# Minibinder variants against CheD

The target is the probable chemoreceptor glutamine deamidase CheD from Alphaproteobacteria.

Target sequence: MRYNICSRTWDQGERPVHLTSISQGQYSISDDPDAVITTVLGSCVAACIRDPKRGVGGMNHFVLPESPTPLSEQDDPSRYGSYLMQRLVDGLLEAGANPHCLEAMVFGGASPGDSFYNVGAHNVAFAEGFLADRGIEIVDSICGGRSGCKVEYWPASGKLIHTPLGKYGKA

Starting binder sequence: SIKEKIKKFKDIINMTHEELGENLSKTEDQIYDLGESGFLSDEESIEEGILSDRYYALMYLYNQ

In silico complex, binder last:
């Protein structure tokens, strides 16, 4: 099982927070009101899921929706939304979230425009289908387009800052 | 049509099922590695589109 949590205290002219940066194939969960989970997205998707009554949430970051071929024991499933969405929900339940109270936000899925297979759109559709199948309401989303974005998410409160990054994630 | 769109990837059209599976994995690795920084240049964004189309073509042939 792979999970990567990268934490640091953010202290350069900002209020102290417990900043965790996640990249592709990772997820993070917290109920700490001072925790912030951040990621940068192009065609990848981040799902932010929380229980607002319990004040616990998390974010993932995945690159491809599902494996096109059967996975072996040696394969790393963490690149796929099928794995990371399930891990995020399971982790929230393990942390005490009520499955009937979960709400979600979805971000990313940008595209360069001319490809006939839009992996970004397929990632978004996968996340949306996964959430709908489990009765998890999407309460906000900013997906698609031609621009990358940065997401900063407070999993306990549900506060989120979405910052467009020009073409495909440049800051 | 999809068959016409995939013809631009001439190297994959005559691959065996095993070769298609291997190249699916290789192309997934390329897409994953390209996005490792979470940030793509304009040139990298074009490459991602090409890799995404190749990935779909491989998937289509693999499932034939």
């Amino acid at each position: 099982m792979r999970y990567n949590i990268c934490s640091r205290t953010w202290d350069q002219g900002e209020r102290p927070v417990h900043l965790t940066s996640i990249s592709q194939g990772q997820y993070s969960i917290s109920d700490d009101p001072d925790a912030v989970i951040t990621t940068v997205l192009g065609s990848c998707v981040a799902a932010c899921i929380r229980d607002p009554k319990r004040g616990v949430g998390g974010m993932n970051h995945f690159v491809l929706p599902e494996s096109p071929t059967p996975l072996s024991e040696q394969d790393d499933p963490s690149r796929y939304g099928s794995y990371l969405m399930q891990r995020l929900v399971d982790g929230l339940l393990e942390a005490g979230a009520n499955p009937h109270c979960l709400e979600a936000m979805v971000f990313g899925g940008a595209s360069p425009g001319d490809s006939f297979y839009n992996v970004g759109a397929h990632n978004v559709a996968f996340a949306e289908g996964f959430l709908a199948d489990r009765g998890i309401e999407i309460v906000d989303s900013i997906c698609g387009g031609r621009s990358g974005c940065k997401v900063e998410y407070w999993p306990a409160s549900g506060k989120l800052i979405h910052t467009p990054l020009g073409k495909y994630g440049k800051a | 049509s999809i068959k016409e769109k995939i013809k631009k990837f001439k190297d994959i059209i005559n691959m065996t099922h095993e070769e298609l599976g291997e190249n699916l994995s290789k192309t997934e690795d390329q897409i994953y590695d390209l996005g490792e920084s979470g940030f793509l240049s304009d040139e990298e964004s074009i490459e991602e589109g090409i890799l995404s189309d190749r990935y779909y073509a491989l998937m289509y042939l693999y499932n034939q």

Every structure and outcome here is predicted, and none comes from a measurement.

## Design 1: K8V

Does K8V leave the binder's affinity intact?

Yes, predicted affinity is about the same, and the starting design remains the incumbent. Binder Lys8, in helix 1, only grazes target Phe116, while valine makes no lasting contact, so there is probably little to lose. Elsewhere, the backbone of binder Glu36 gains a hydrogen bond to target Gln24.

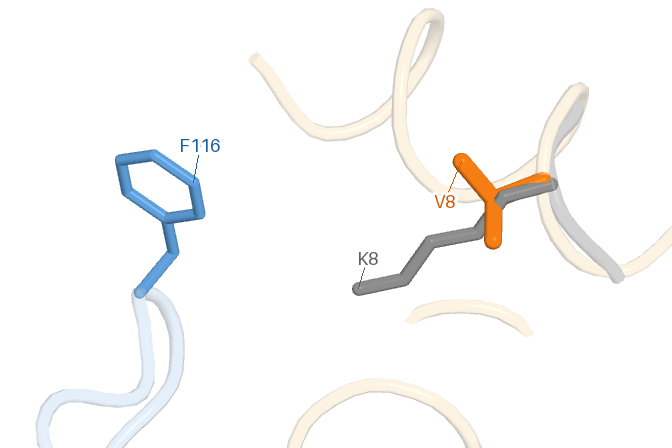
K8V beside target Phe116, with the old side chain gray, the new one orange and the target blue. Here and below, any dashes link polar atoms that lie close in one sampled model; the description keeps to bonds found in a majority of the models.

## Design 2: D53R

What does D53R do to binding?

It impairs predicted binding and is set aside. Binder Asp53, in helix 3, rests against target Ser115 and Phe116 and hydrogen-bonds to the backbone of Phe116 and Tyr117. Arginine cannot be placed reliably, but its long, positive side chain is unlikely to replace a short carboxylate that accepts backbone hydrogen bonds.

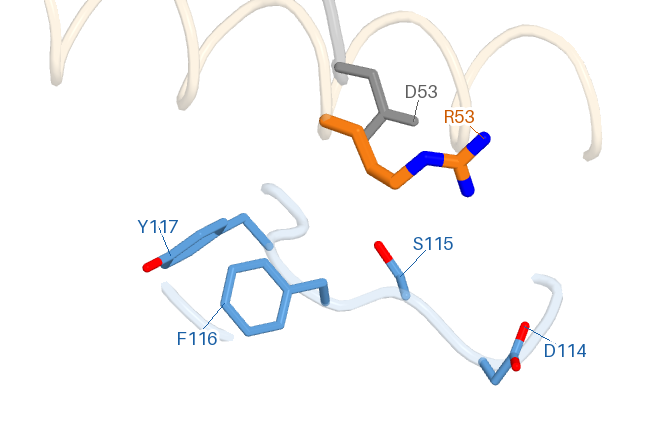
D53R with target Asp114, Ser115, Phe116 and Tyr117.

## Design 3: E48Y

How would you characterise the impact of E48Y on the bound state?

The modelled complex is stabilised, making this the incumbent. Binder Glu48, in helix 3, hydrogen-bonds to target Ser43. Tyrosine keeps that bond and also lies against target Ser43 and Pro112, so its ring probably buries more surface. Binder Leu40 and Ser45 gain contact with that proline too.

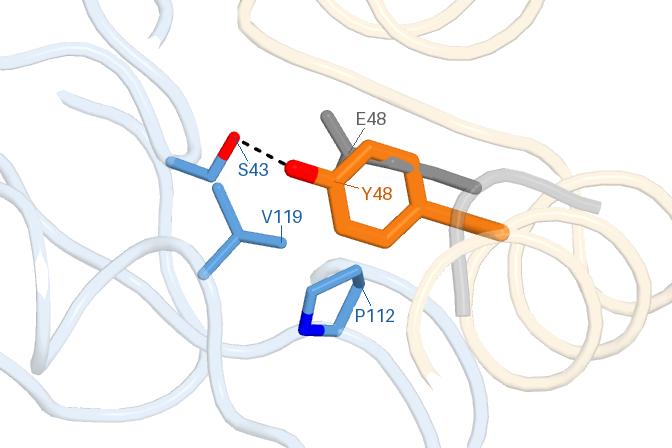
E48Y with target Ser43, Pro112 and Val119.

## Design 4: G35S

Might the G35S variant be expected to bind more poorly?

No; it is predicted to bind far better, and G35S joins E48Y in the incumbent. Binder Gly35, in helix 2, brushes target Gln24 and Cys44, and serine adds light contact with Ser43 and Val63. These contacts hardly explain so large a gain, though serine may fill a small gap or steady the helix relative to flexible glycine.

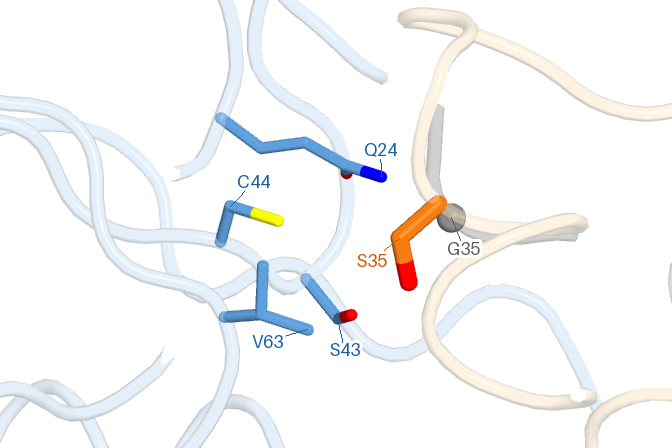
G35S with target Gln24, Ser43, Cys44 and Val63.

## Design 5: Y55V

In what direction, if any, would Y55V move binding?

Predicted binding moves sharply downward, so the incumbent stands. Binder Tyr55, in helix 3, lies against target Leu64 and Pro68. The valine's placement is uncertain, but a short, branched side chain probably cannot cover this nonpolar patch as the ring does.

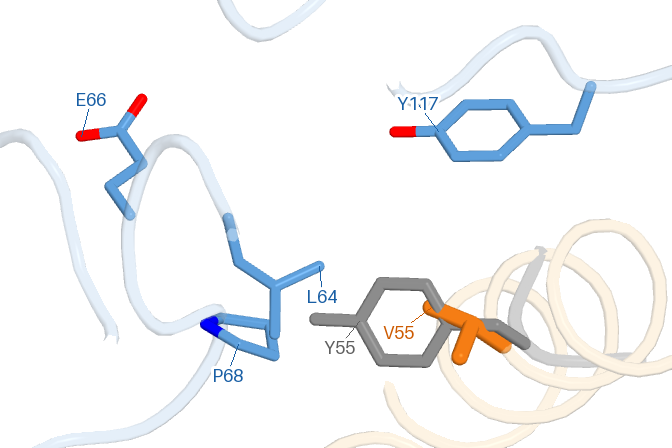
Y55V with target Leu64, Glu66, Pro68 and Tyr117.

## Design 6: S45W

Can the S45W variant out-bind the incumbent?

No, it is predicted to fall short and is dropped. Binder Ser45, in helix 3, skims target Pro112, Gly113 and Tyr168. Tryptophan presses against target Gly42, Ala110, Ser111, Pro112 and Tyr168, and binder Gly38 gains a backbone hydrogen bond with target Gly42. The added contacts do not explain the decline; the bulky ring may strain the fit.

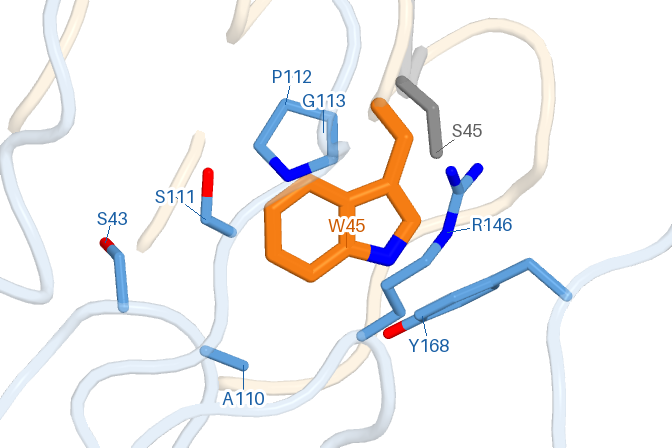
S45W with target Ala110, Ser111, Pro112, Gly113 and Tyr168.

## Design 7: L40E

Is the binder's affinity preserved with L40E?

No, predicted affinity drops, and leucine stays. Binder Leu40, in the loop between helices 2 and 3, nestles against target Pro112 and Tyr168, whereas glutamate finds no stable partner. A charged group probably suits these rings poorly, and new contact between binder Phe39 and target Pro112 does not compensate.

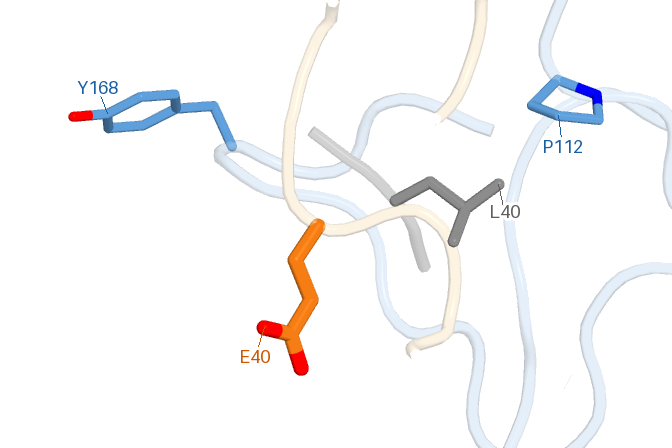
L40E with target Pro112 and Tyr168.

## Design 8: I31V+F39Y

What effect does I31V+F39Y have on binding?

It leaves predicted binding essentially unchanged, and neither change is kept. In binder helix 2, Ile31 grazes target Val63 and Leu64, while valine grazes only Leu64. In the binder's loop, Phe39 loses its contact with target Leu165 on becoming tyrosine. Both positions seem tolerant, although opposing effects could cancel.

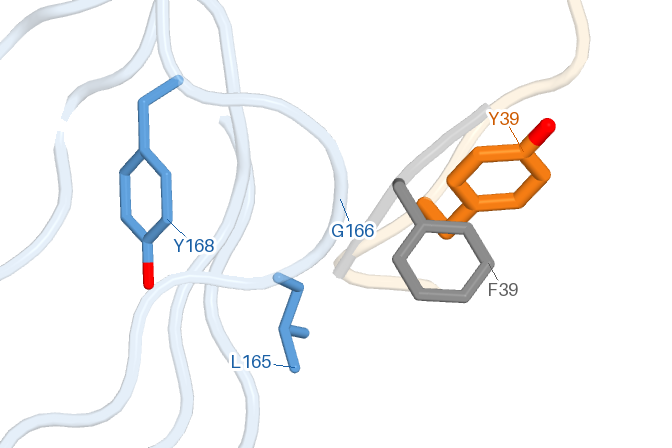
F39Y with target Leu165, Gly166 and Tyr168.

## Design 9: L24H

How does L24H affect the bound state?

The modelled complex is strongly destabilised, so the incumbent holds. Binder Leu24, in helix 2, sits against target Pro68, as does histidine. However, binder Glu28 and Tyr55 both lose contact with that proline, suggesting that the flat, more polar ring disturbs the surrounding fit.

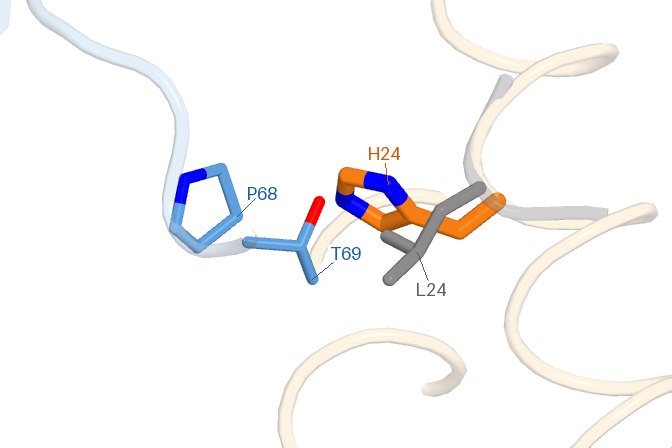
L24H with target Pro68 and Thr69.

## Design 10: F39L

Should poorer binding be expected of the F39L variant?

No; predicted binding is similar, and the incumbent stays. Binder Phe39 leans on target Leu165, while leucine only brushes target Gly166 and Tyr168. The aromatic contact from this loop position appears dispensable.

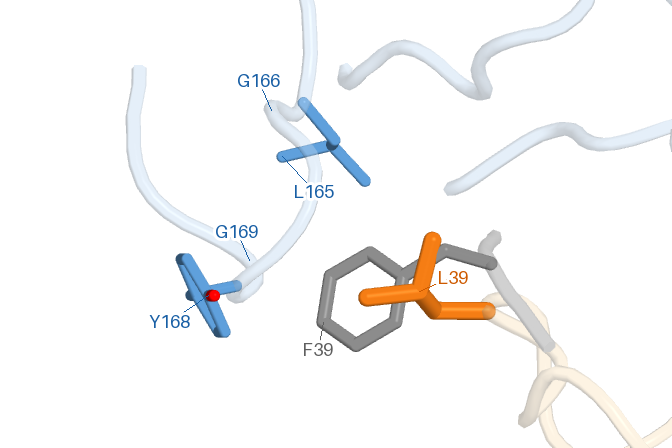
F39L with target Leu165, Gly166, Tyr168 and Gly169.

## Design 11: F39I

Which way, if any, would F39I shift binding?

Predicted binding stays put, as does the incumbent. Isoleucine preserves the binder loop's nonpolar contact with target Leu165. The salt bridge between binder Glu28 and target Arg79 disappears without an evident net cost, so it may not be essential.

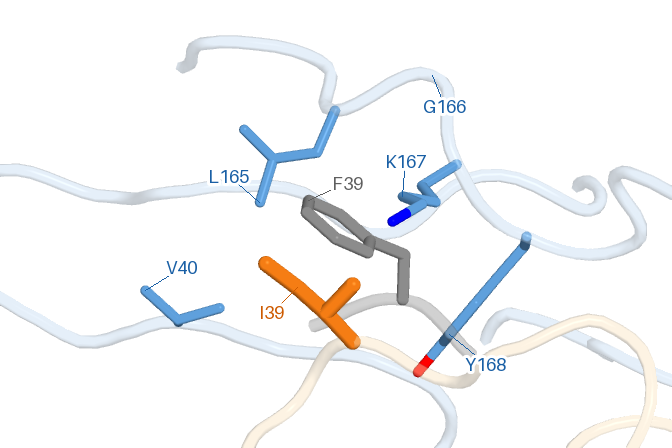
F39I with target Val40, Leu165, Gly166, Lys167 and Tyr168.

## Design 12: M59G

Can the M59G variant bind more tightly than the incumbent?

No, its computed binding is weaker, and methionine is retained. Binder Met59, in helix 3, spans target Pro68 and Tyr117. Glycine scarcely reaches the proline, and binder Glu28 also loses contact with it. Removing the side chain probably uncovers nonpolar surface and may loosen the helix.

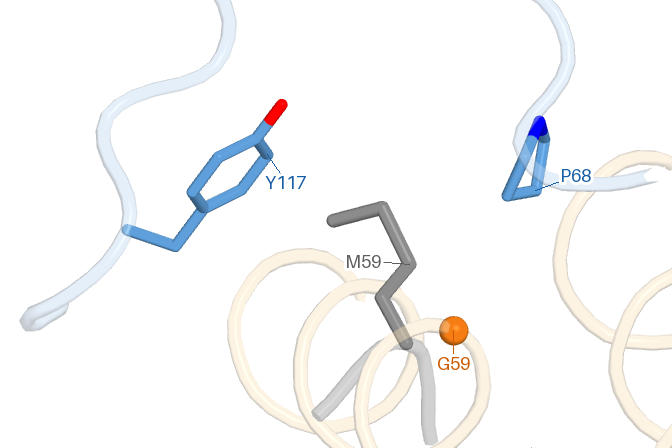
M59G with target Pro68 and Tyr117.

## Design 13: G21K+F39E

Does G21K+F39E leave affinity intact?

Predicted affinity actually increases, and both changes enter the incumbent. Binder Gly21, in helix 2, has no lasting target contact, but lysine reaches target Thr69. In the binder's loop, Glu39 only skims target Leu165 and Gly166, giving up phenylalanine's firmer contact with Leu165. Lysine may also steady the helix, and glutamate may suit an exposed position, but neither change is tested alone, so neither can take the credit.

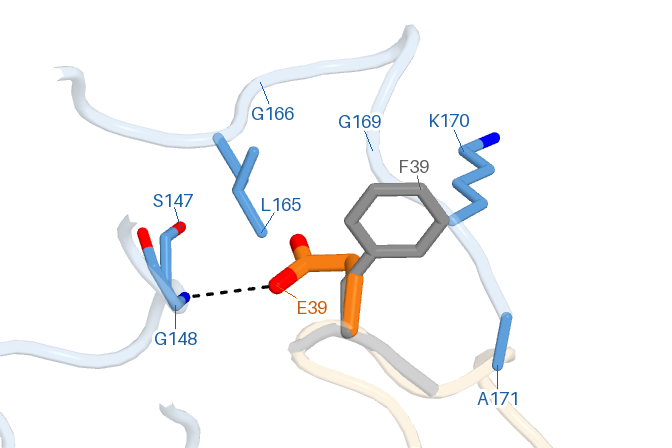
F39E with target Gly148, Leu165, Gly166 and Lys170.

## Design 14: D53F

What does D53F do to the binder's hold on the target?

It weakens predicted binding and is discarded. Phenylalanine in helix 3 still meets target Phe116, but forfeits aspartate's contact with Ser115 and its hydrogen bonds to the target backbone. Binder Leu40 also loses target Pro112. Nonpolar contact apparently cannot replace those bonds.

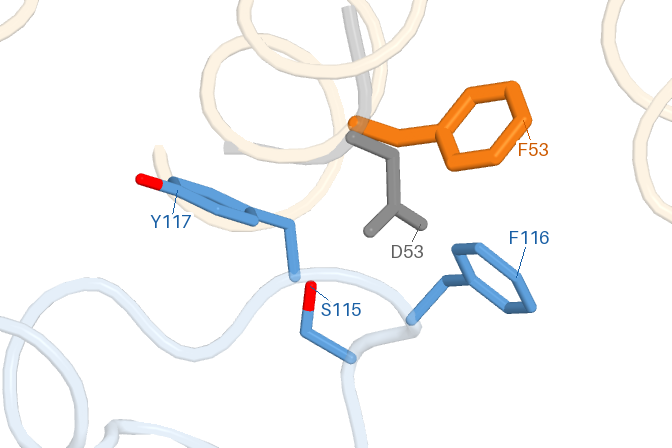
D53F with target Ser115, Phe116 and Tyr117.

## Design 15: Y48S

How would you describe the effect of Y48S on the bound state?

The modelled complex is destabilised, so tyrosine stays. Serine only grazes target Pro112, losing the ring's packing and the hydrogen bond to target Ser43. Its hydroxyl probably sits too close to helix 3 to reach. A new hydrogen bond from binder Ser52 to the backbone of target Tyr117 does not make up the difference.

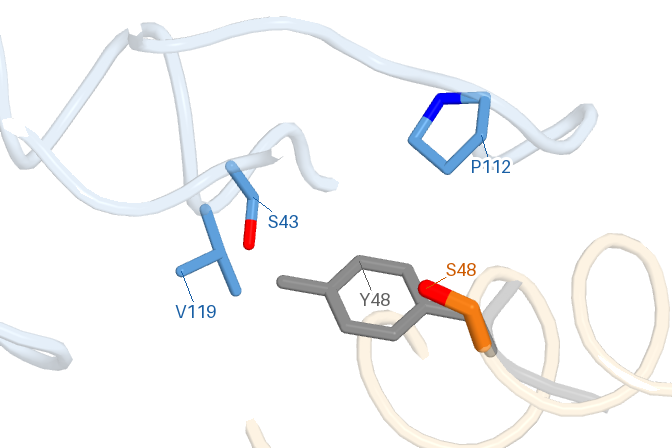
Y48S with target Ser43, Pro112 and Val119.

## Design 16: D53V

Might the D53V variant bind the target more poorly?

Yes, much poorer binding is expected, and aspartate remains. Valine merely brushes target Ser115 and Tyr117, without aspartate's hydrogen bonds. Binder Lys5 and Tyr56 also lose target Phe116, and binder Leu40 loses target Pro112. This wider loosening may explain the size of the drop. Like arginine and phenylalanine, valine lacks a side-chain acceptor for the target's backbone amides.

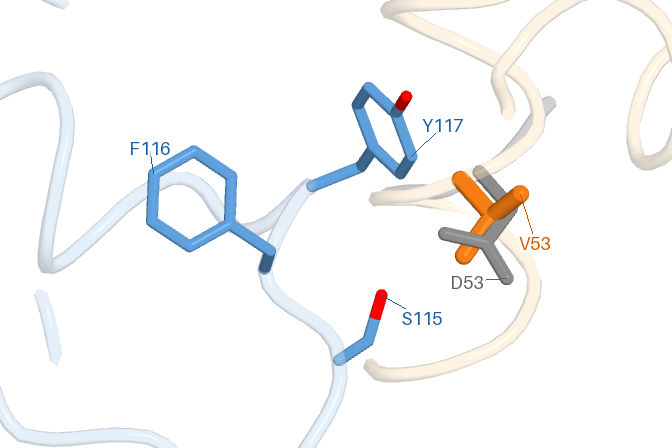
D53V with target Ser115, Phe116 and Tyr117.

## Design 17: E44F

In what direction, if any, does E44F move binding?

Predicted binding moves downward, leaving the incumbent in place. Binder Glu44, in helix 3, has no persistent target contact, while phenylalanine reaches target Pro112. Meanwhile, binder Glu28 loses target Pro68, and binder Glu36 loses its backbone hydrogen bond to target Gln24. The ring may win its contact by shifting the binder unfavourably.

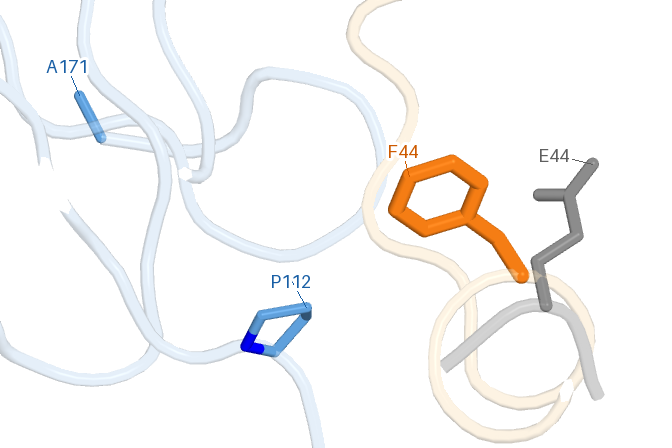
E44F with target Pro112 and Ala171.

## Design 18: E36H+S37A

Can the E36H+S37A variant out-bind the incumbent?

No, the prediction is a tie, and neither change is kept. Binder residue 36, in helix 2, hydrogen-bonds to target Gln24 through its backbone, so histidine retains that bond despite losing glutamate's packing there. At binder loop position 37, neither serine nor alanine engages the target consistently.

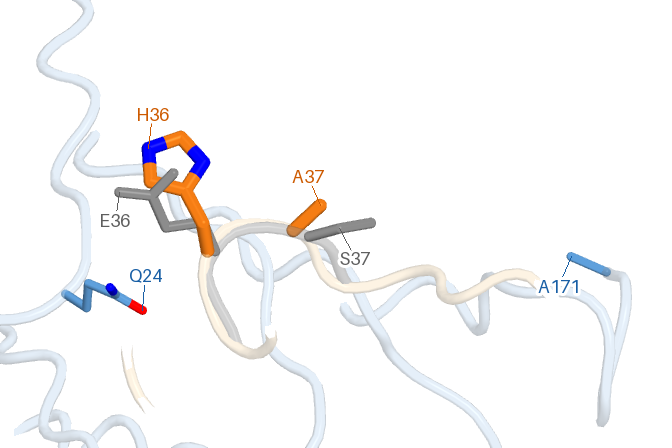
E36H+S37A with target Gln24 and Ala171.

## Design 19: S35N+L40R

Does S35N+L40R leave the binder's affinity intact?

No, predicted affinity drops steeply, and both changes are rejected. In helix 2, asparagine presses on target Cys44 and Val63, which serine only brushes. In the loop, arginine gives up leucine's contact with target Pro112 and just grazes Tyr168. Binder Glu36 also loses its hold on target Gln24. Crowding at position 35, charge at position 40 (echoing L40E) or both could be responsible.

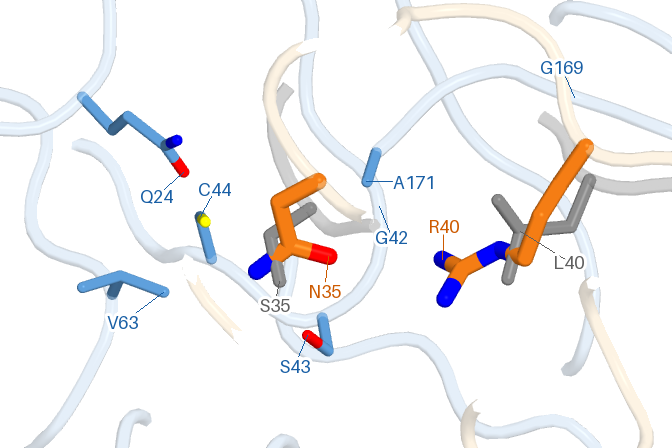
S35N+L40R with target Gln24, Gly42, Ser43, Cys44 and Val63.

## What this target wants from a binder

The best overall is design 13, carrying G21K+G35S+F39E+E48Y. It is predicted to bind far better than the start, and its interface is modelled with confidence.

Final binder sequence: SIKEKIKKFKDIINMTHEELKENLSKTEDQIYDLSESGELSDEESIEYGILSDRYYALMYLYNQ

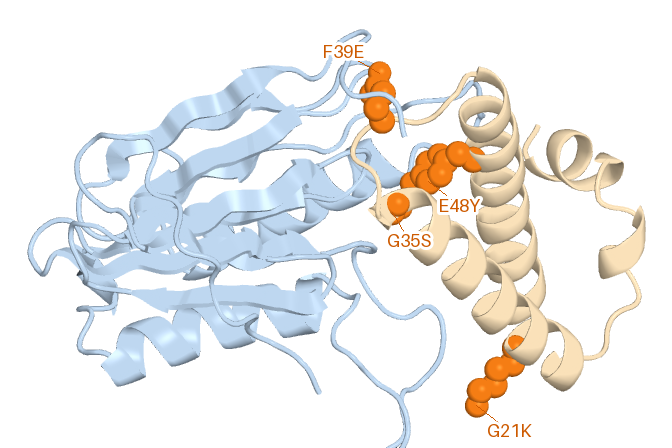
The final complex, with the target pale blue, the binder pale orange and side chains that differ from the start as orange spheres.

The predictions favour aspartate at binder position 53, accepting hydrogen bonds from the backbone of target Phe116 and Tyr117, and tyrosine at 48, combining a bond to target Ser43 with packing against Pro112. Around target Pro68 they favour the substantial nonpolar surfaces of binder Leu24, Tyr55 and Met59. Binder position 35 does best with a small serine, and position 40 with leucine facing target Pro112.

In the final model, binder Glu28 and Asp29 form salt bridges with target Arg79, binder Tyr32 hydrogen-bonds with target Gln24, and binder Tyr56 lies against target Phe116 and Tyr117, although no design changes these positions. Binder positions 8, 31, 36, 37 and 39 appear tolerant, and Lys21 with Glu39 is favoured as a pair.

The predictions argue against replacing binder Asp53, shrinking residues 48, 55 or 59, and placing histidine at 24 or a charge at 40. They also disfavour large aromatic residues at 44 and 45, where extra contact comes with weaker computed binding.